# Substitutions in a minibinder against a Pseudomonas PilZ domain-containing protein

The target is a PilZ domain-containing protein from Pseudomonas.

Target sequence: MFASTQPLVVDELFMSLSERRFQRYHLTPGAFSRQRIRGTGLLAGIKGWKDCRVKDMSVAGALILAKQEHQLGSKIEVELETTDGTRMVFLGEVVNLGKDHNSNEHKIGMKIQAPKGGSAEAEFLDSLESRFKASA

Starting binder sequence: SKAKELFFRMYEELKDALFDFGFKEAVRKFKKPILIVIKEFEKEADLLSEEEKEILRKIAELFKKDEQTDEEALEIAKLLQKLNNLLQ

Folding the sequences together gives this model.
Amino acid sequence: MFASTQPLVVDELFMSLSERRFQRYHLTPGAFSRQRIRGTGLLAGIKGWKDCRVKDMSVAGALILAKQEHQLGSKIEVELETTDGTRMVFLGEVVNLGKDHNSNEHKIGMKIQAPKGGSAEAEFLDSLESRFKASA
Amino acid sequence: SKAKELFFRMYEELKDALFDFGFKEAVRKFKKPILIVIKEFEKEADLLSEEEKEILRKIAELFKKDEQTDEEALEIAKLLQKLNNLLQ
Repeated sequence: MFASTQPLVVDELFMSLSERRFQRYHLTPGAFSRQRIRGTGLLAGIKGWKDCRVKDMSVAGALILAKQEHQLGSKIEVELETTDGTRMVFLGEVVNLGKDHNSNEHKIGMKIQAPKGGSAEAEFLDSLESRFKASA
Repeated sequence: SKAKELFFRMYEELKDALFDFGFKEAVRKFKKPILIVIKEFEKEADLLSEEEKEILRKIAELFKKDEQTDEEALEIAKLLQKLNNLLQ
């Protein structure tokens, strides 16, 4: 009857608070002819676009592998070009950083700024399930 | 350690919330779990480095206000990430 209840209460609280609101989909490697990332700070135009790979994506976020470091809280852009030639640029903020042990690349968690309604970016996000459900 | 295991479980869930809600709202939702984990670390203080203790103190200080600003929430997230790296 005693202090032993706290760990179980914490576990239940974590599960309740962290319930994911949006399904994430693995992006197939061959779906894109180009995947690139850049910062949006003072030197972004000088540093330019760098190759990356978006591992998974939801309507609200993306997990990105890249060789360059990025910082928590920084604004970034991610360019995706589909094989049929549609170019999209997603704006967002770095909310998580890690390391991918298999590739030794940086893992970058991006919160996506909602694109303008009717844009190619918005339509792509709305189509994630139909494009990637089978590759999940 | 028990505190370390609870921290890793909490931190994994916080990362998902950061995707869904951003810094300010995710930190607000996780304030209570974070403070509980800090109290568990206090019970195991002998197992912590001075740097780890200082990180925990800074997080607790930032949480003294009822609400955190965007900058304060970002700082809390940075401190938690640093703690996560140190505890590996």

All structures and effects on binding described here are estimates from structure prediction, not measurements.

## The edges of the interface

Against the target, the G22→W+Q81→V variant is predicted to perform worse than its parent, the starting design. In the parent, binder G22 lies in a loop and grazes target K111, while Q81 in helix 4 rests against target L72. The variant cannot be placed reliably on the target, so its contacts are unknown. Replacing glycine with tryptophan may strain the loop, but neither substitution is tested alone.

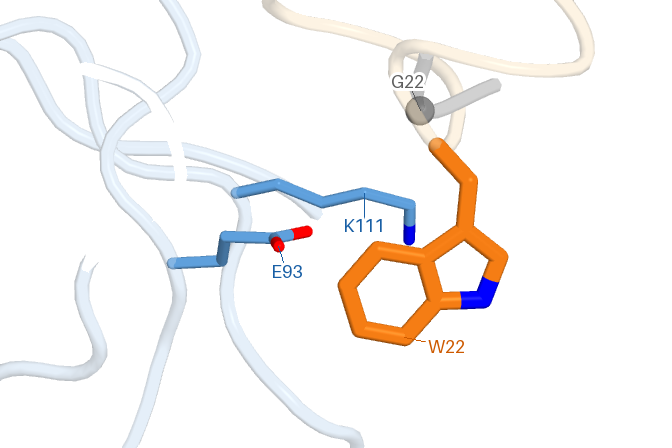
Close-up of G22→W, laid onto the parent's pose near target E93 and K111, with the old side chain gray, the new one orange and target residues blue. Dashes in these pictures mark polar contacts in a single prediction; some don't hold up in repeat predictions, and the text doesn't count them.

The prediction for K2→M+E40→D places it about level with the parent. In helix 1, M2 reaches target Q6 where lysine had no steady partner, while in helix 2 the shorter D40 gives up a faint contact with Q6. Elsewhere, binder L6 gains target F14 and binder F23 loses target L72. The pair is not kept.

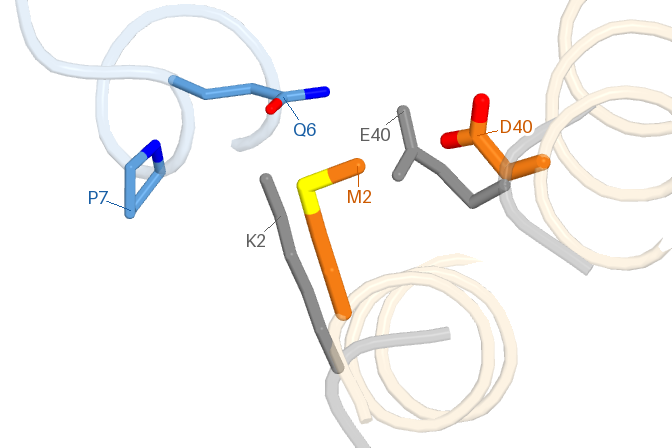
Close-up of E40→D and K2→M with target Q6 and P7.

## Helix 1 across the target's helix and strands

In this binder, E13→D is not expected to alter binding appreciably. Binder E13 lies against S18 on the target's helix, whereas the shorter aspartate only brushes F14 and S18. The glutamate contact therefore seems to contribute little, and the parent is unchanged.

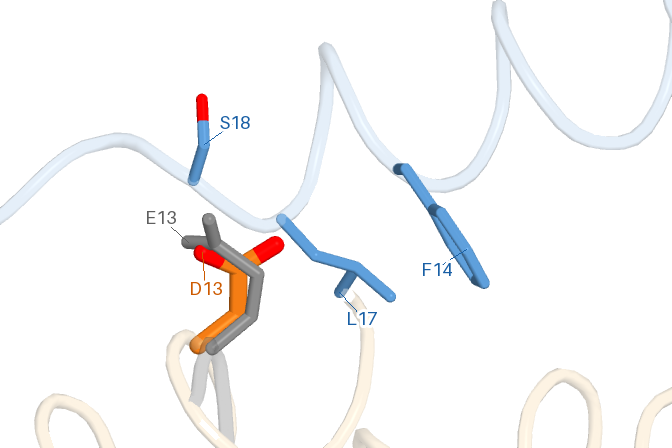
Close-up of E13→D with target F14, L17 and S18.

Once E13→P+F19→M is introduced, the modelled interaction strengthens greatly, and this variant becomes the parent. Binder P13 meets the hydrophobic target L17 in place of S18. At binder position 19, methionine keeps the contacts with target R24 and G109 but exchanges V95 and M110 for G61, A62 and L63. Binder L6, I36 and V37 also close on target F14.

A flexible methionine may fit the strand surface better than a rigid ring, and proline may adjust how helix 1 sits. The gain belongs to the pair, since neither substitution is made alone.

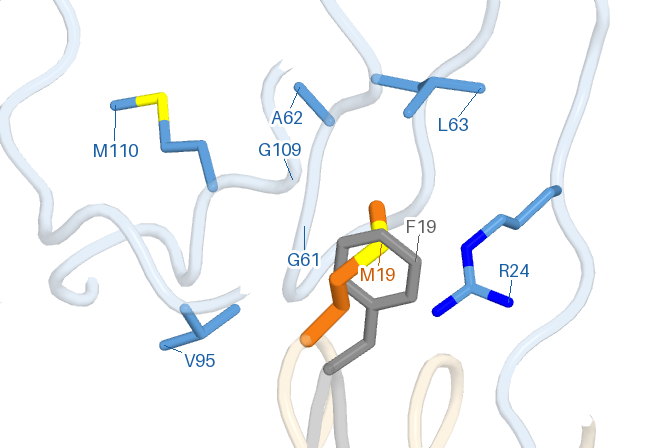
Close-up of F19→M with target R24, G61, A62, L63, V95, G109 and M110.

## Helix 2 and the end of helix 1

K32→P+K39→E appears to impair predicted binding and is dropped. Both positions lie in binder helix 2. P32 loses the lysine's contact with target L13, while E39 touches target F2 where K39 had no steady partner. Proline can disturb a helix, and the pair makes the binder more negative, but this variant cannot separate those effects.

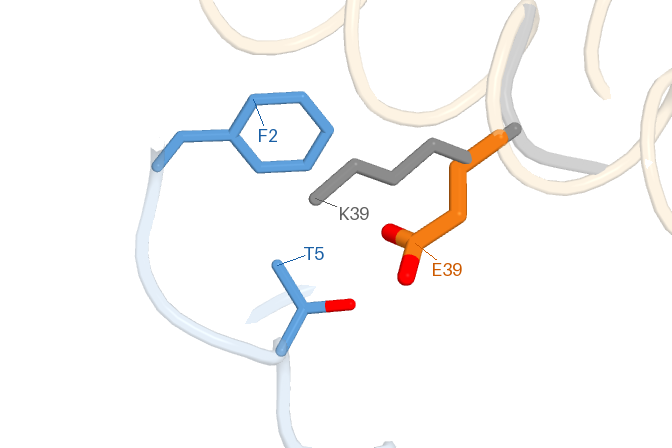
Close-up of K39→E with target F2 and T5.

With F21→Y+K32→P, the computed outcome is little change in binding. Binder F21, at the end of helix 1, only skims target R20 and K111, whereas tyrosine forms a hydrogen bond to the R20 backbone. P32 retains just a trace of contact with target L13. Proline at 32 is thus tolerated in this combination, though the parent stays as it is.

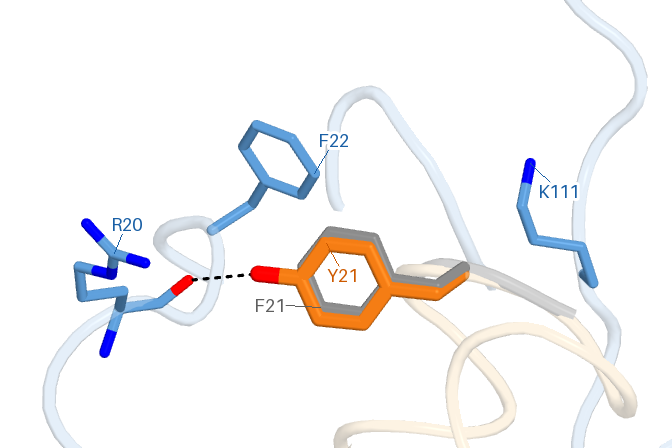
Close-up of F21→Y with target R20, F22 and K111.

The variant carrying only K39→E is predicted to perform worse than the parent. Neither side chain has a steady target partner here, so the contacts do not explain the decline. The charge reversal alone could account for the result of K32→P+K39→E, and K39 is retained.

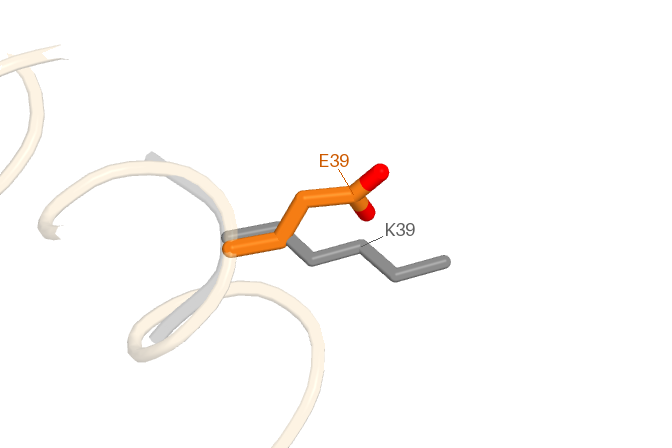
Close-up of K39→E, with no target residue near enough to be drawn.

## Contacts on and around the target's strands

Modelling places M19→Y far below the parent. The binder's tyrosine still meets target R24 and G109, but lies against V95 and N96 instead of G61, A62 and L63. A rigid ring with a polar tip probably cannot follow methionine onto that nonpolar patch.

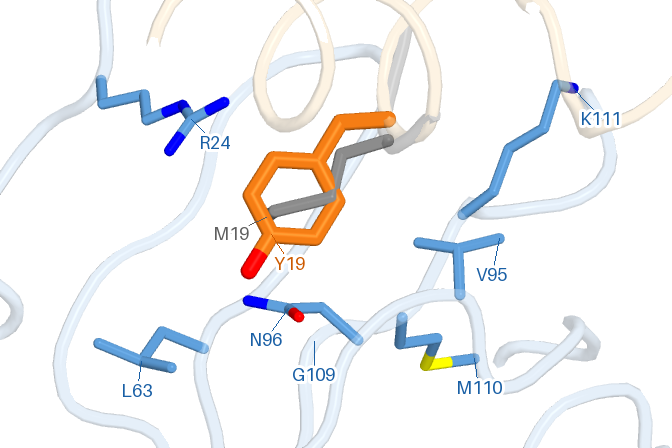
Close-up of M19→Y with target R24, L63, V95, N96, G109, M110 and K111.

L18→K sharply reduces predicted binding. In the parent, L18 of helix 1 covers target V95, a hydrophobic strand residue. The variant yields no dependable bound arrangement, so the lysine's contacts cannot be read. The cost of burying a charge against valine is a plausible cause.

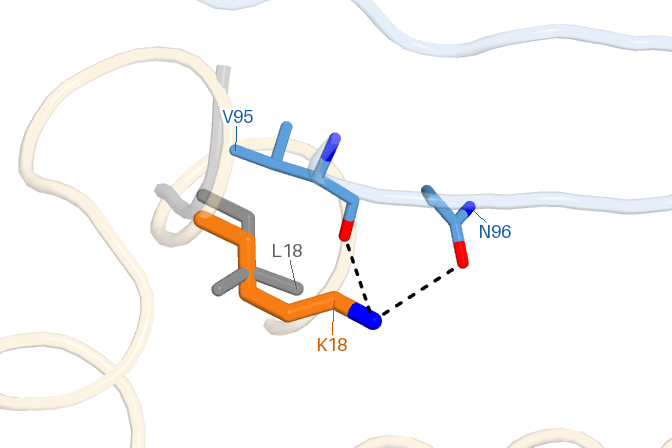
Close-up of L18→K with target V95 and N96.

When F21→Y is introduced alone, the modelled interaction persists largely unaltered. This time the binder's tyrosine leans on target R21, without the hydrogen bond to R20 seen alongside K32→P. Its contacts differ between two variants that both match the parent, suggesting that the hydroxyl adds little. F21 stays.

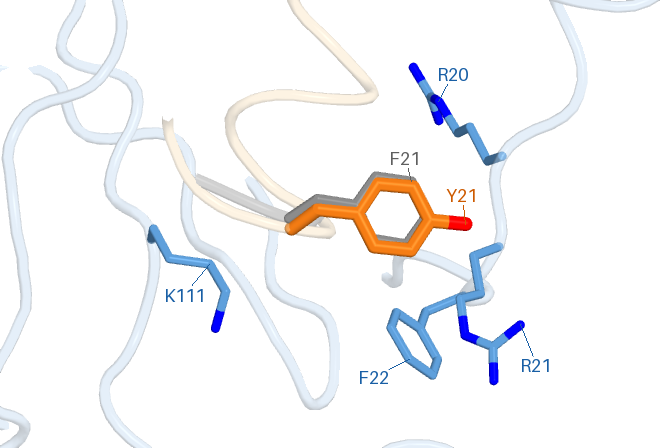
Close-up of F21→Y with target R20, R21, F22 and K111.

M19→L appears to impair binding in the prediction. Leucine contacts target R24, V95, G109 and M110, as the original phenylalanine did, and misses G61, A62 and L63. A new backbone hydrogen bond from binder K15 to target N96 does not compensate. Of the side chains tried at 19, only methionine reaches that patch, which suggests that a long, unbranched shape matters as well as hydrophobicity.

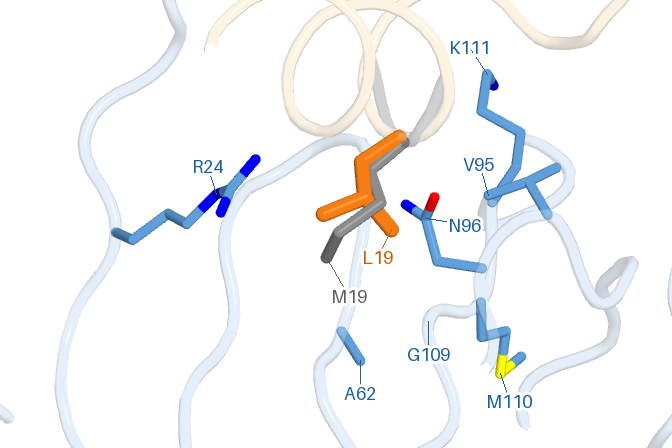
Close-up of M19→L with target R24, A62, V95, N96, G109, M110 and K111.

For Q81→H, the computed outcome is an improvement, and the variant becomes the parent. Before the substitution, Q81 in helix 4 touches target L97 and forms a hydrogen bond to its backbone. Histidine gives up that bond but spans both L72 and L97, and its flat ring may cover these leucines better than an amide does.

Other contacts shift too, and may share in the gain. Binder K15 forms the backbone hydrogen bond to target N96 and binder D20 meets target R21, while binder M19 loses target G61 and binder L74 loses target L72.

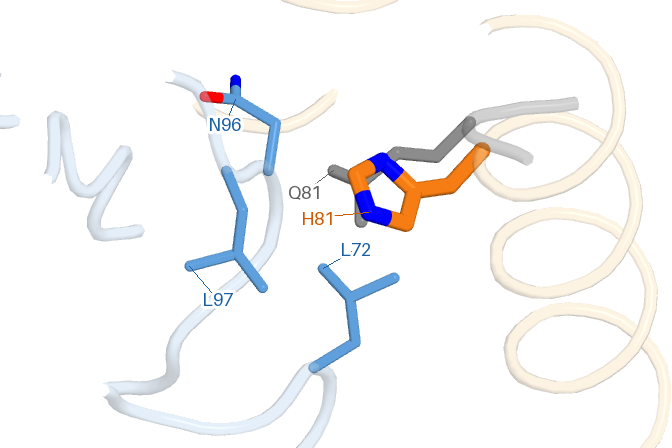
Close-up of Q81→H with target L72, N96 and L97.

## The faces of helices 1 and 2

Against the target, R9→Q+P33→A is predicted to perform worse than the parent. Binder Q9 still touches target F14 but cannot form arginine's salt bridge with D11. In helix 2, the smaller A33 keeps target L13 and F14 and loses L17.

Binder Y11 gains a hydrogen bond to target N96 and binder I36 reaches target V10, but the K15 backbone bond and the D20 contact with target R21 disappear. Either substitution could be responsible, and neither is kept.

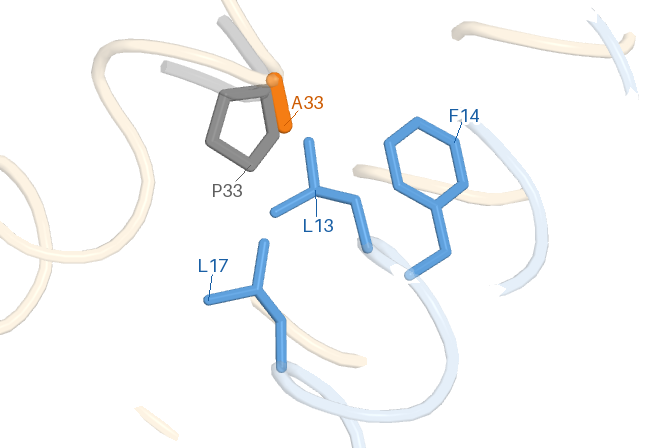
Close-up of P33→A with target L13, F14 and L17.

The prediction for F23→I places it below the parent. At the start of helix 2, the phenylalanine ring extends over target G73, E93 and V95, whereas isoleucine touches only V95. The K15 backbone bond is also lost, as is the packing of binder D16 against target R24. A broad ring seems to suit this surface, where glycine leaves room for it, better than a compact, branched side chain.

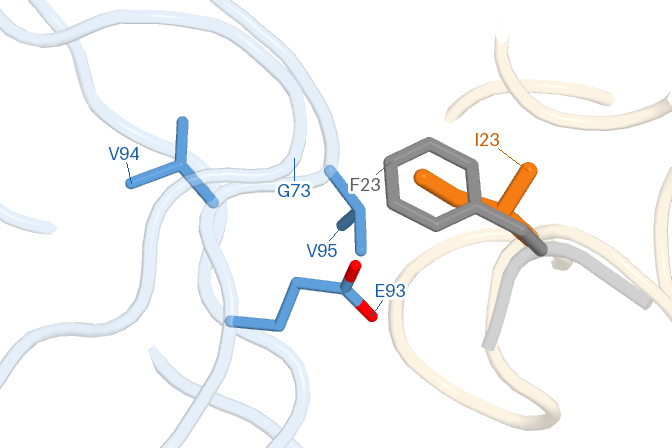
Close-up of F23→I with target G73, E93, V94 and V95.

E5→Y is expected to leave binding about the same. Neither residue at this helix 1 position holds a steady target contact, so the added ring has no evident partner. Binder D16 newly touches target R20 without a clear benefit, and the substitution is not carried forward.

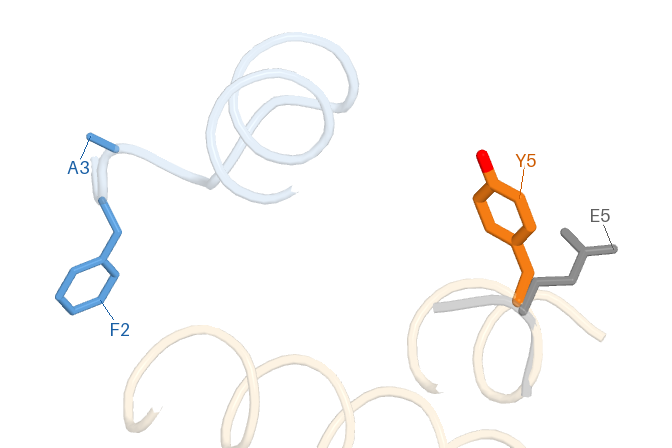
Close-up of E5→Y with target F2 and A3.

Once K15→M is introduced, the modelled interaction weakens, and the parent stands. The binder's methionine still lies against target N96, but the backbone hydrogen bond is gone. Since that bond uses the main chain, its loss may reflect a small shift of helix 1, and a polar side chain may also be a better neighbor for asparagine.

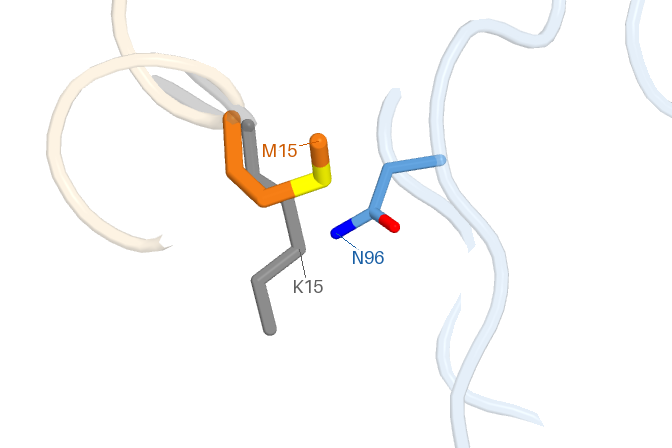
Close-up of K15→M with target N96.

## The complete interface

The best design carries E13→P+F19→M+Q81→H. It is predicted to bind far better than the starting design, and its interface is modelled with confidence.

Final binder sequence: SKAKELFFRMYEPLKDALMDFGFKEAVRKFKKPILIVIKEFEKEADLLSEEEKEILRKIAELFKKDEQTDEEALEIAKLLHKLNNLLQ

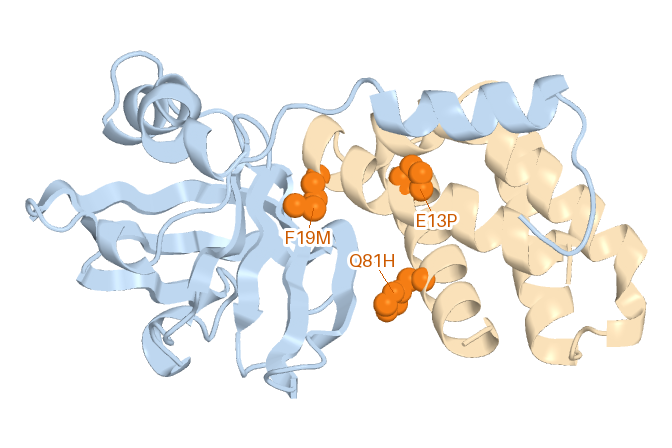
The final complex, with the target pale blue, the binder pale orange and the side chains that differ from the start shown as orange spheres.

On the target's strands, the predictions favor nonpolar side chains of particular shapes. Binder position 19 does best with a flexible methionine reaching target A62 and L63. Position 18 favors leucine over lysine against V95, and position 23 favors a broad aromatic ring across G73, E93 and V95. Nearby, histidine at 81 covers target L72 and L97, and lysine is preferred at 15 beside N96.

On the target's helix, the favored design covers L13, F14 and L17 with binder L6, M10, P13, F30, P33 and V37, although none of these is shown individually to be required. Salt bridges add polar contacts: binder R9 pairs with target D11, binder D16 with target R21 and R24, and binder D20 with target R24. Binder K29 remains near the like-charged target R20, an untested mismatch.

The predictions disfavor lysine at 18, tyrosine or leucine at 19, isoleucine at 23, methionine at 15 and glutamate at 39. G22→W+Q81→V and R9→Q+P33→A are disfavored as pairs. The substitutions tried at binder positions 2, 5, 21 and 40 bring little predicted change, so the models favor a close fit at the main nonpolar contacts over additions at the rim.